# Shaping an antibody Fv against the toxin RelE

Our target is the addiction module toxin RelE from Frankiaceae, possibly one domain of it: MIVDWTGEFDRWLTRAEDQGGRLLAVVVALLQALAELPARPTEESATFKRVRQARRHELWRVAHPFEPDVAVRIICWFPEDDRVVLALIGFDKKPIGDVFYASASARGEALVDAWLRRQEGGAQ

Our starting binder is this antibody Fv: VH: QVQLVQSGAEVKKPGASVKVSCKAFGYNVTFRAIHWVRQAPGQGLEWVGWIRYRTGTTNYAQKFQGRVTMTRDTSISTAYMELSRLRSDDTAVYYCARRAYFPFGLDIWGQGTMVTVSS VL: DIQMTQSPSSVSASVGDRVTIACRASESISNLLNWYQQRPGKAPQLLIYAASSLQSGVPSRFSGSGSGTDFTLTINSLQPEDFATYYCQQHFSPPWTFGGGTKLEIK

Backbone model:
Amino acid sequence: MIVDWTGEFDRWLTRAEDQGGRLLAVVVALLQALAELPARPTEESATFKRVRQARRHELWRVAHPFEPDVAVRIICWFPEDDRVVLALIGFDKKPIGDVFYASASARGEALVDAWLRRQEGGAQ
Amino acid sequence: QVQLVQSGAEVKKPGASVKVSCKAFGYNVTFRAIHWVRQAPGQGLEWVGWIRYRTGTTNYAQKFQGRVTMTRDTSISTAYMELSRLRSDDTAVYYCARRAYFPFGLDIWGQGTMVTVSS
Amino acid sequence: DIQMTQSPSSVSASVGDRVTIACRASESISNLLNWYQQRPGKAPQLLIYAASSLQSGVPSRFSGSGSGTDFTLTINSLQPEDFATYYCQQHFSPPWTFGGGTKLEIK
């Protein structure tokens, strides 16, 4: 799949690149997992899980399946163009319960709404 | 068409400075970095440094610290590399290159700018 | 600084051959390794990212492998347009260092 991302994700990614080392390697591995997807997921796995708190858009969370100490997560969304995945939010701290994911999904859905408005600008 | 277009070849004397420009076309530069890489005649690639458009922050290879200055003007999508106190071993083709959206490789390169330092 | 050592420095091969180029990092760089192709008189082009992933538009005869310190680039069924110099590059930590290059010559 083609991996695209938001300005908010780019700022987070920039911090990971500045730090370099293992954090950057993990982030690249997660983005590579997105790029290697043949199509949007239809079922959950250790790597890809549905964000249940997201009510308006189908958000997914990508995680490192074999590095148990790695807390890095990327929230993503699949536009109707089946060739593209949009990285919305990255975080590198262990999520704390339903309150965290409620906030992350609200922010993620706002980012999807902004992206969709740009696609609708001037065309039907 | 995504491309990087660099300024023309330069001939300089030892002790002078050179400023190479790199204008971007066909993409939004704001969330990208420009890397500078040089290649002496018949030699390999040598990383000089990078600059981020959004912040203007830079990272220079130790070898060039104190002699290189990278700047950008986001309003005209142009990055610059200035190298001072030139010496003959600075003779090289200087490339600008864009950091890929993903996967952090240098996916778009300028055509190169030959800088010749001779007495 | 992380040094990148390529071998061989040059290789001569025929069209249709399989060629393997090695790259070794002086310390572990995980999979943060790119491969570039540079044709004579041209700017480099990205071939492989994250050690093993093909850049868009790169023919499937190119492949990359390795992690940690030891990496390889393989060209299956060599074509005339593959005459070039190949560079590995790490981006695990600054400075972003390149290997010394491998010049591929067609017999």

The site is mostly helical. One target stretch presents the acidic Asp10, Glu17 and Asp18, while Leu13, Leu24, Ala25, Val28 and Leu31 offer a hydrophobic surface, with Trp5 on a nearby strand.

Binder residues carry HC or LC, for heavy or light chain, and are numbered sequentially along each chain, not by an antibody scheme. Each mutant is built from and compared with the best design so far, which we call the template. Every structure and every effect on binding here is computed by a predictive model, not measured.

## 1. HC Phe104Arg

We begin with HC Phe104, which rests against target Leu13, Glu17, Leu24, Val28 and Leu31. Our calculations indicate that arginine here strongly disfavors complex formation. The model finds no reliable placement for the antibody, plausibly because burying a charge among hydrocarbon side chains is costly.

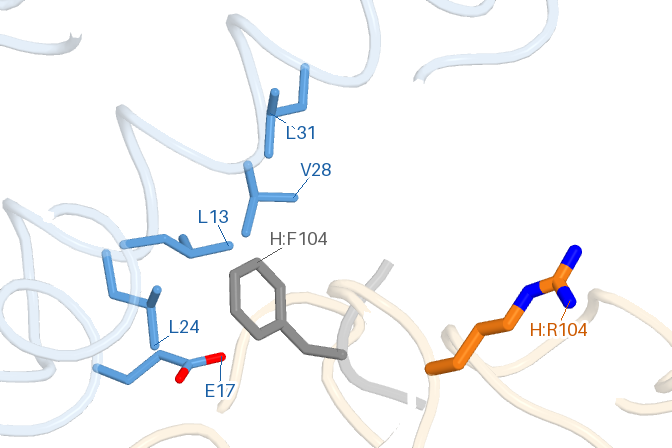
HC Phe104Arg, with the old side chain gray, the new one orange, and target Leu13, Glu17, Leu24, Val28 and Leu31 blue. Each close-up shows one of several predicted models, with close polar atoms joined by dashes; the discussion ignores those that don't recur across predictions.

## 2. LC Phe92Tyr

LC Phe92 lies against target Gly21, and their backbones share a hydrogen bond. With tyrosine, predicted binding improves, and this mutant becomes the template. The Gly21 contacts persist, while tyrosine also touches target Arg22 and hydrogen-bonds to its backbone, which may explain the gain.

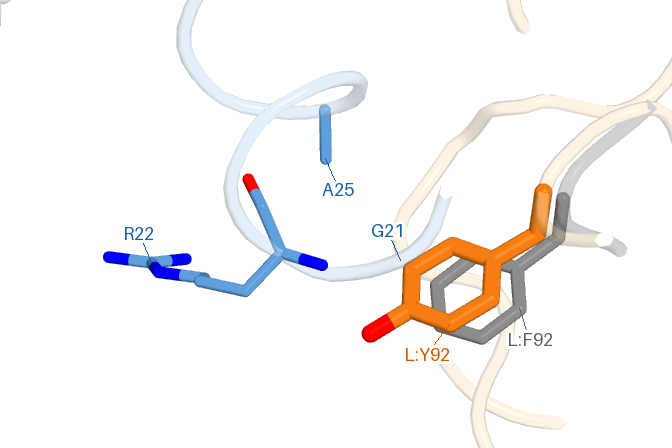
LC Phe92Tyr beside target Gly21, Arg22 and Ala25.

## 3. HC Asn59Thr and LC Tyr92Arg

HC Asn59 has no consistent target partner, whereas LC Tyr92 holds the target's Gly21–Arg22 loop. The modelled interaction suffers badly in this double mutant, leaving no trustworthy complex. Losing the aromatic ring is a reasonable suspect, but we cannot separate the two mutations.

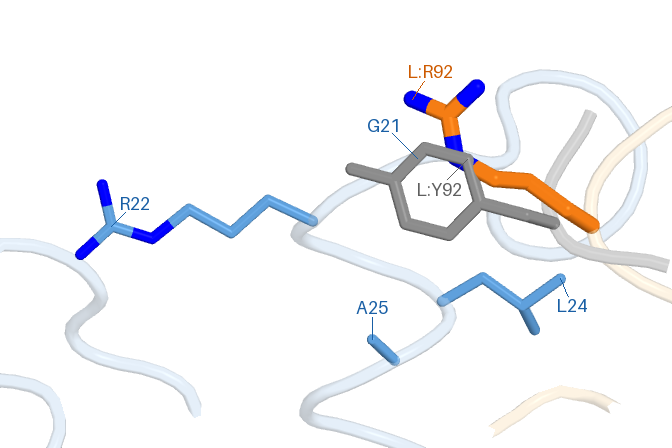
LC Tyr92Arg with target Gly21, Arg22, Leu24 and Ala25.

## 4. HC Phe104Val

In the template, HC Phe104 contacts target Leu13, Glu17, Val28 and Leu31. Given valine here, the antibody is expected to bind far worse, and its position becomes uncertain. Valine is hydrophobic, but probably too short to reach into this patch.

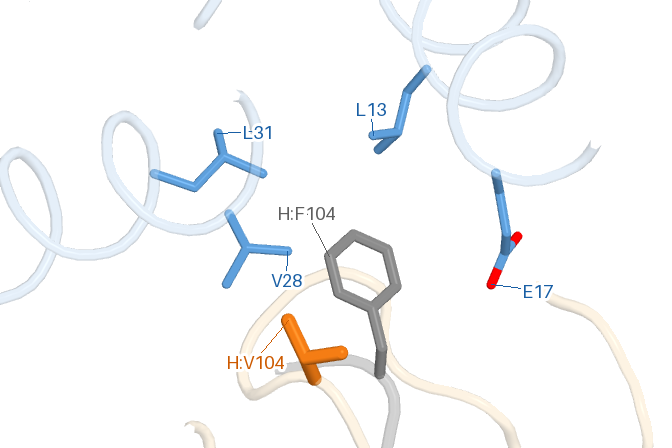
HC Phe104Val among target Leu13, Glu17, Val28 and Leu31.

## 5. HC Arg52Tyr

HC Arg52 touches target Thr14 and forms salt bridges with Glu17 and Asp18. According to the structural model, tyrosine leaves binding about the same, so the template stands.

The Thr14 contact survives, but the bridges go, as does HC Phe104's contact with target Glu17. Other residues may compensate: HC Asn59 now hydrogen-bonds to target Asp18, LC His91 hydrogen-bonds to target Glu17, and LC Trp96 leans on that same glutamate.

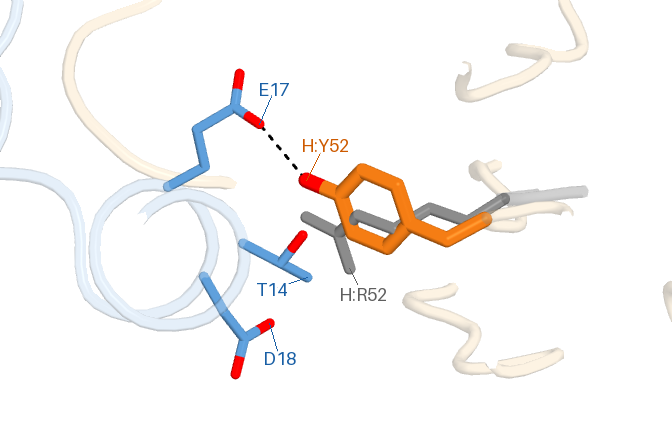
HC Arg52Tyr facing target Thr14, Glu17 and Asp18.

## 6. HC Phe102Trp and LC Tyr92Gln

HC Phe102 nestles among target Trp5, Leu31, Gln32 and Ala35, while LC Tyr92 meets target Gly21 and Arg22. Our calculations indicate that these mutations together strongly disfavor the complex, and no dependable structure emerges. Tryptophan may crowd its site, glutamine may cover the loop poorly, or both.

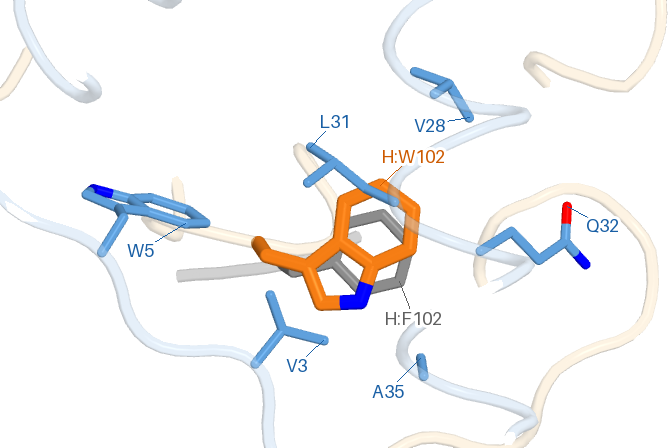
HC Phe102Trp with target Trp5, Leu31, Gln32 and Ala35.

## 7. HC Arg52Tyr and HC Phe102Asp

This pair replaces the arginine bridging to target Glu17 and Asp18 and the ring beside target Trp5 and Leu31. Predicted binding suffers severely, and the model cannot settle on an arrangement. Since HC Arg52Tyr alone is neutral, suspicion falls on aspartate, which would bring a charge onto a largely nonpolar surface.

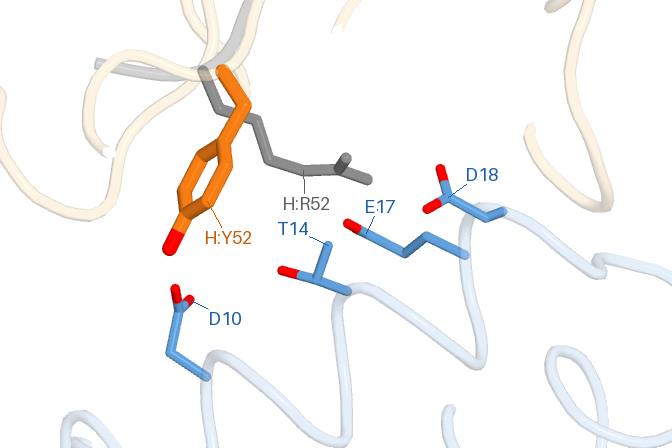
HC Arg52Tyr, laid onto the template's pose, with target Asp10, Thr14, Glu17 and Asp18.

## 8. HC Arg54Ser and HC Phe104Leu

HC Arg54 forms a salt bridge with target Asp10 but also presses against the like-charged Arg11; HC Phe104 occupies the hydrophobic patch. The computed interaction is essentially unaffected by the pair, and we keep the template.

Serine makes no lasting contact, and leucine retains only target Leu13. Meanwhile HC Arg99 bridges to target Asp10, and HC Trp50 meets target Asp18. Leucine, longer than valine and uncharged, may fill enough of the patch, although the two mutations could be offsetting each other.

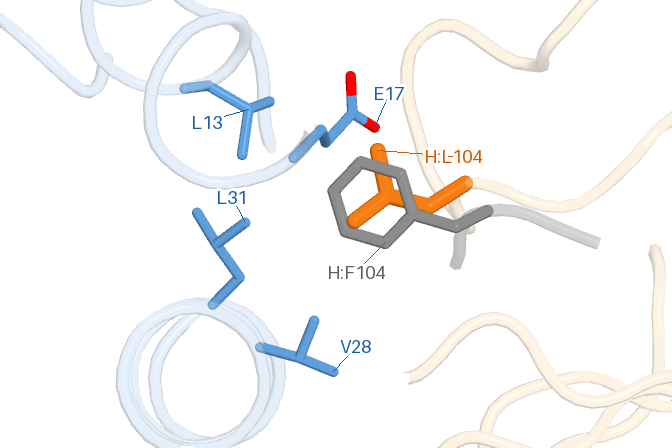
HC Phe104Leu among target Leu13, Glu17, Val28 and Leu31.

## 9. LC Leu32Phe

Now consider LC Leu32, seated against target Leu24, Ala25 and Val28. Given phenylalanine, the antibody is expected to bind far worse. We have no credible complex to inspect, but a rigid ring may be too bulky this close to the helix.

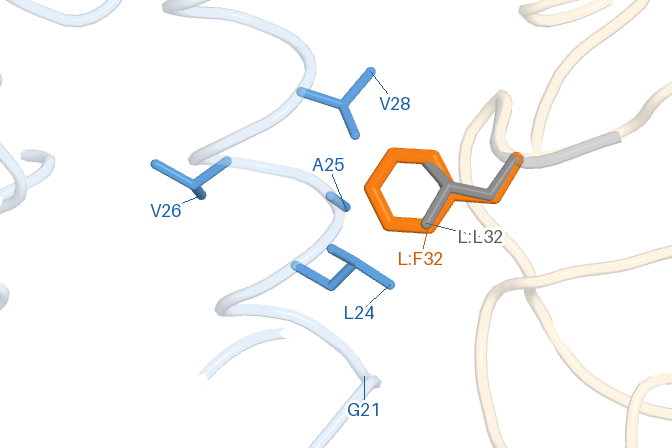
LC Leu32Phe, laid onto the template's pose, with target Gly21, Leu24, Ala25 and Val28.

## 10. LC Leu32Asp

The same leucine, facing the same nonpolar residues, now becomes aspartate. According to the structural model, binding decreases sharply, with no clear docking position. Bulk is an unlikely problem here; more probably, a carboxylate gives up water and finds no polar partner.

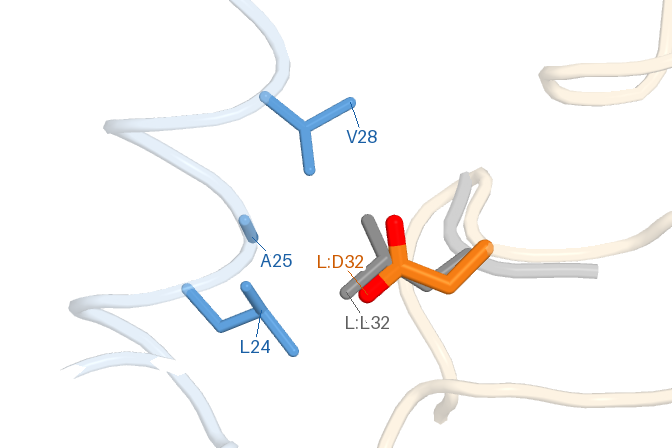
LC Leu32Asp facing target Leu24, Ala25 and Val28.

## 11. LC His91Trp

LC His91 only grazes target Leu24. Our calculations indicate that tryptophan is roughly neutral toward complex formation, so it is not carried forward. The larger ring still just skims Leu24. Elsewhere, HC Tyr101 gains a hydrogen bond to target Trp5 and LC Trp96 reaches target Leu24, while HC Phe104 loses target Glu17; these shifts may balance out.

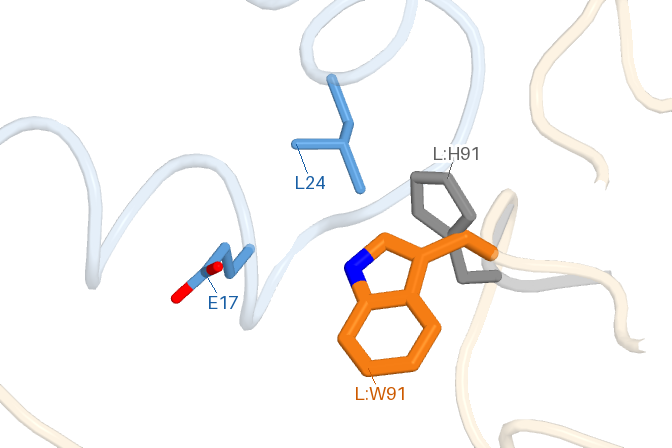
LC His91Trp near target Glu17 and Leu24.

## 12. LC Pro94Arg

LC Pro94 sits at the fringe of target Glu17 and Asp18. With arginine, predicted binding is about unchanged, and the template stays. Despite the nearby acids, arginine makes a hydrogen bond to the Asp18 backbone and no salt bridge. HC Arg99 gains a bridge to target Asp10, and HC Phe104 trades target Leu31 for Leu24, apparently without net benefit.

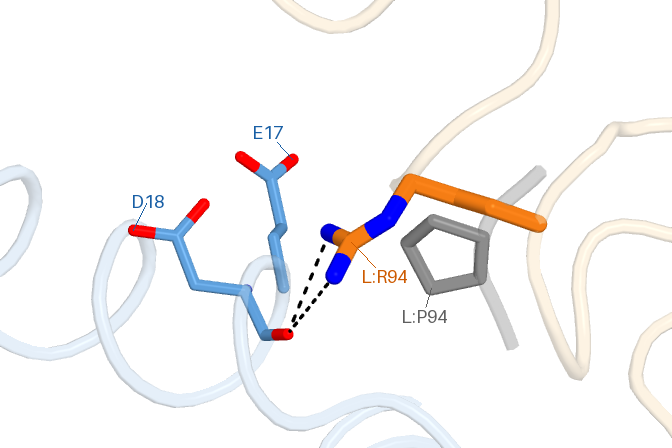
LC Pro94Arg near target Glu17 and Asp18.

## 13. HC Pro103Lys

HC Pro103 lies between two contacting phenylalanines but has no stable target contact itself. The modelled interaction benefits from lysine, giving us a new template.

Lysine has no steady partner either. HC Phe31 picks up target Thr6, and HC Phe102 no longer rests on target Gln32, but these contacts do not explain the gain. Freeing the loop's backbone, or adding positive charge near an acidic site, might contribute.

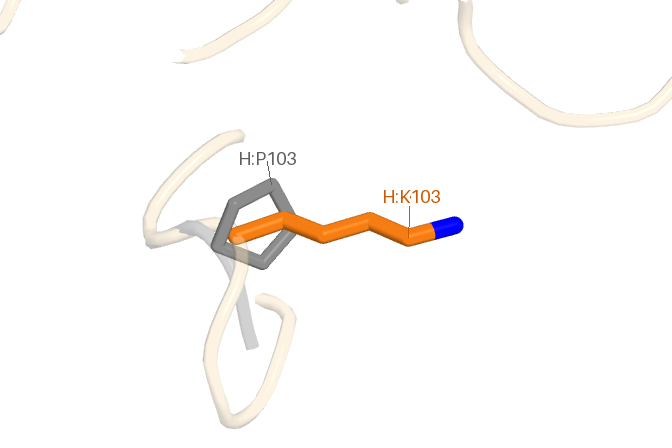
HC Pro103Lys, with no target residue close enough to draw.

## 14. HC Tyr101His and LC Ser53Lys

HC Tyr101 leans on target Trp5. LC Ser53, hydrogen-bonded to target Gln32 at the start, has no persistent contact in this template. Given both mutations, the antibody is expected to bind better, and we carry both forward.

Histidine keeps target Trp5, adds Asp4 and hydrogen-bonds to the Val3 backbone, while lysine forms a salt bridge with target Glu36. A compact polar ring suits a strand's exposed backbone, and a long cation suits an outlying acid. Either or both could account for the improvement.

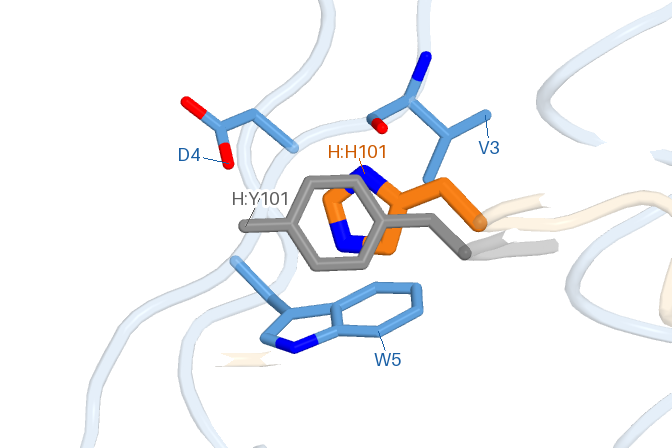
HC Tyr101His alongside target Val3, Asp4 and Trp5.

## 15. LC Tyr92Phe

Here we remove the hydroxyl from LC Tyr92, which now touches target Gly21, Arg22 and Ala25. According to the structural model, this leaves binding about the same, and the template keeps tyrosine. Only the hydrogen bond to the Arg22 backbone disappears. The ring therefore seems to do most of the work, and tyrosine's earlier advantage may depend on the surrounding design.

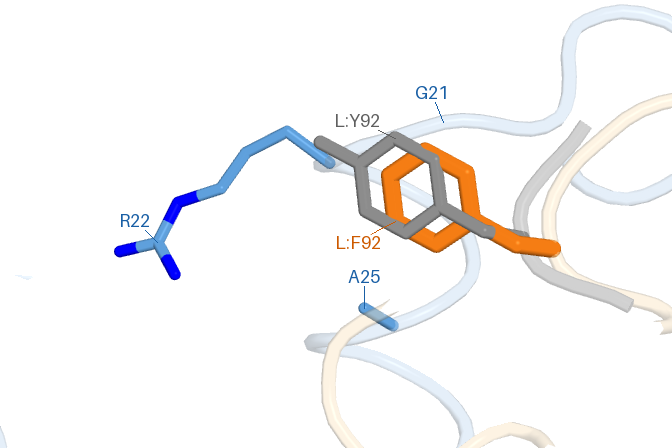
LC Tyr92Phe beside target Gly21, Arg22 and Ala25.

## 16. LC Leu32Tyr

LC Leu32 still sits against target Leu24, Ala25 and Val28. Our calculations indicate that tyrosine strongly disfavors complex formation, with no convincing bound structure, so leucine stays. As with phenylalanine, crowding is the likely reason.

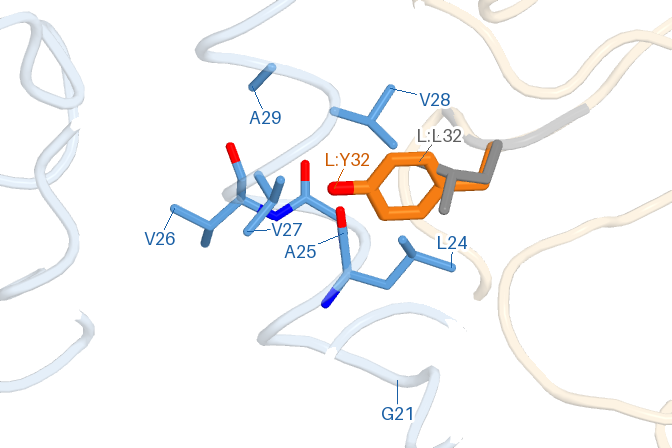
LC Leu32Tyr, laid onto the template's pose, with target Gly21 and Leu24 through Ala29.

## What this target wants

The best design overall is: VH: QVQLVQSGAEVKKPGASVKVSCKAFGYNVTFRAIHWVRQAPGQGLEWVGWIRYRTGTTNYAQKFQGRVTMTRDTSISTAYMELSRLRSDDTAVYYCARRAHFKFGLDIWGQGTMVTVSS VL: DIQMTQSPSSVSASVGDRVTIACRASESISNLLNWYQQRPGKAPQLLIYAASKLQSGVPSRFSGSGSGTDFTLTINSLQPEDFATYYCQQHYSPPWTFGGGTKLEIK

It carries HC Tyr101His, HC Pro103Lys, LC Ser53Lys and LC Phe92Tyr. Its predicted binding is far better than the starting design's, and its interface is modelled with confidence.

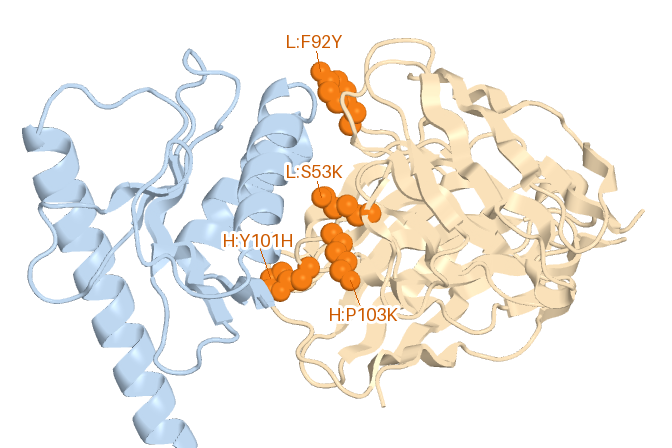
The final complex, with the target pale blue, the binder pale orange, and side chains that differ from the start as orange spheres.

The predictions favor a closely fitted hydrophobic center. That means leucine at LC 32 against target Leu24, Ala25 and Val28, and a sizeable nonpolar residue at HC 104: phenylalanine, or perhaps leucine. They also favor phenylalanine at HC 102 and an aromatic ring at LC 92, although the evidence against alternatives there comes from double mutants.

Around that center, the favored design meets target acids with positive charges: HC Arg52, Arg54 and Arg99 face target Asp10, Glu17 and Asp18, though the first two arginines appear replaceable. HC His101 on the target strand and LC Lys53 at target Glu36 are favored as a pair, and HC Lys103 helps for reasons that remain unclear.

What should we avoid? The predictions argue against charges in the hydrophobic center, aromatic rings at LC 32, and a side chain as short as valine at HC 104.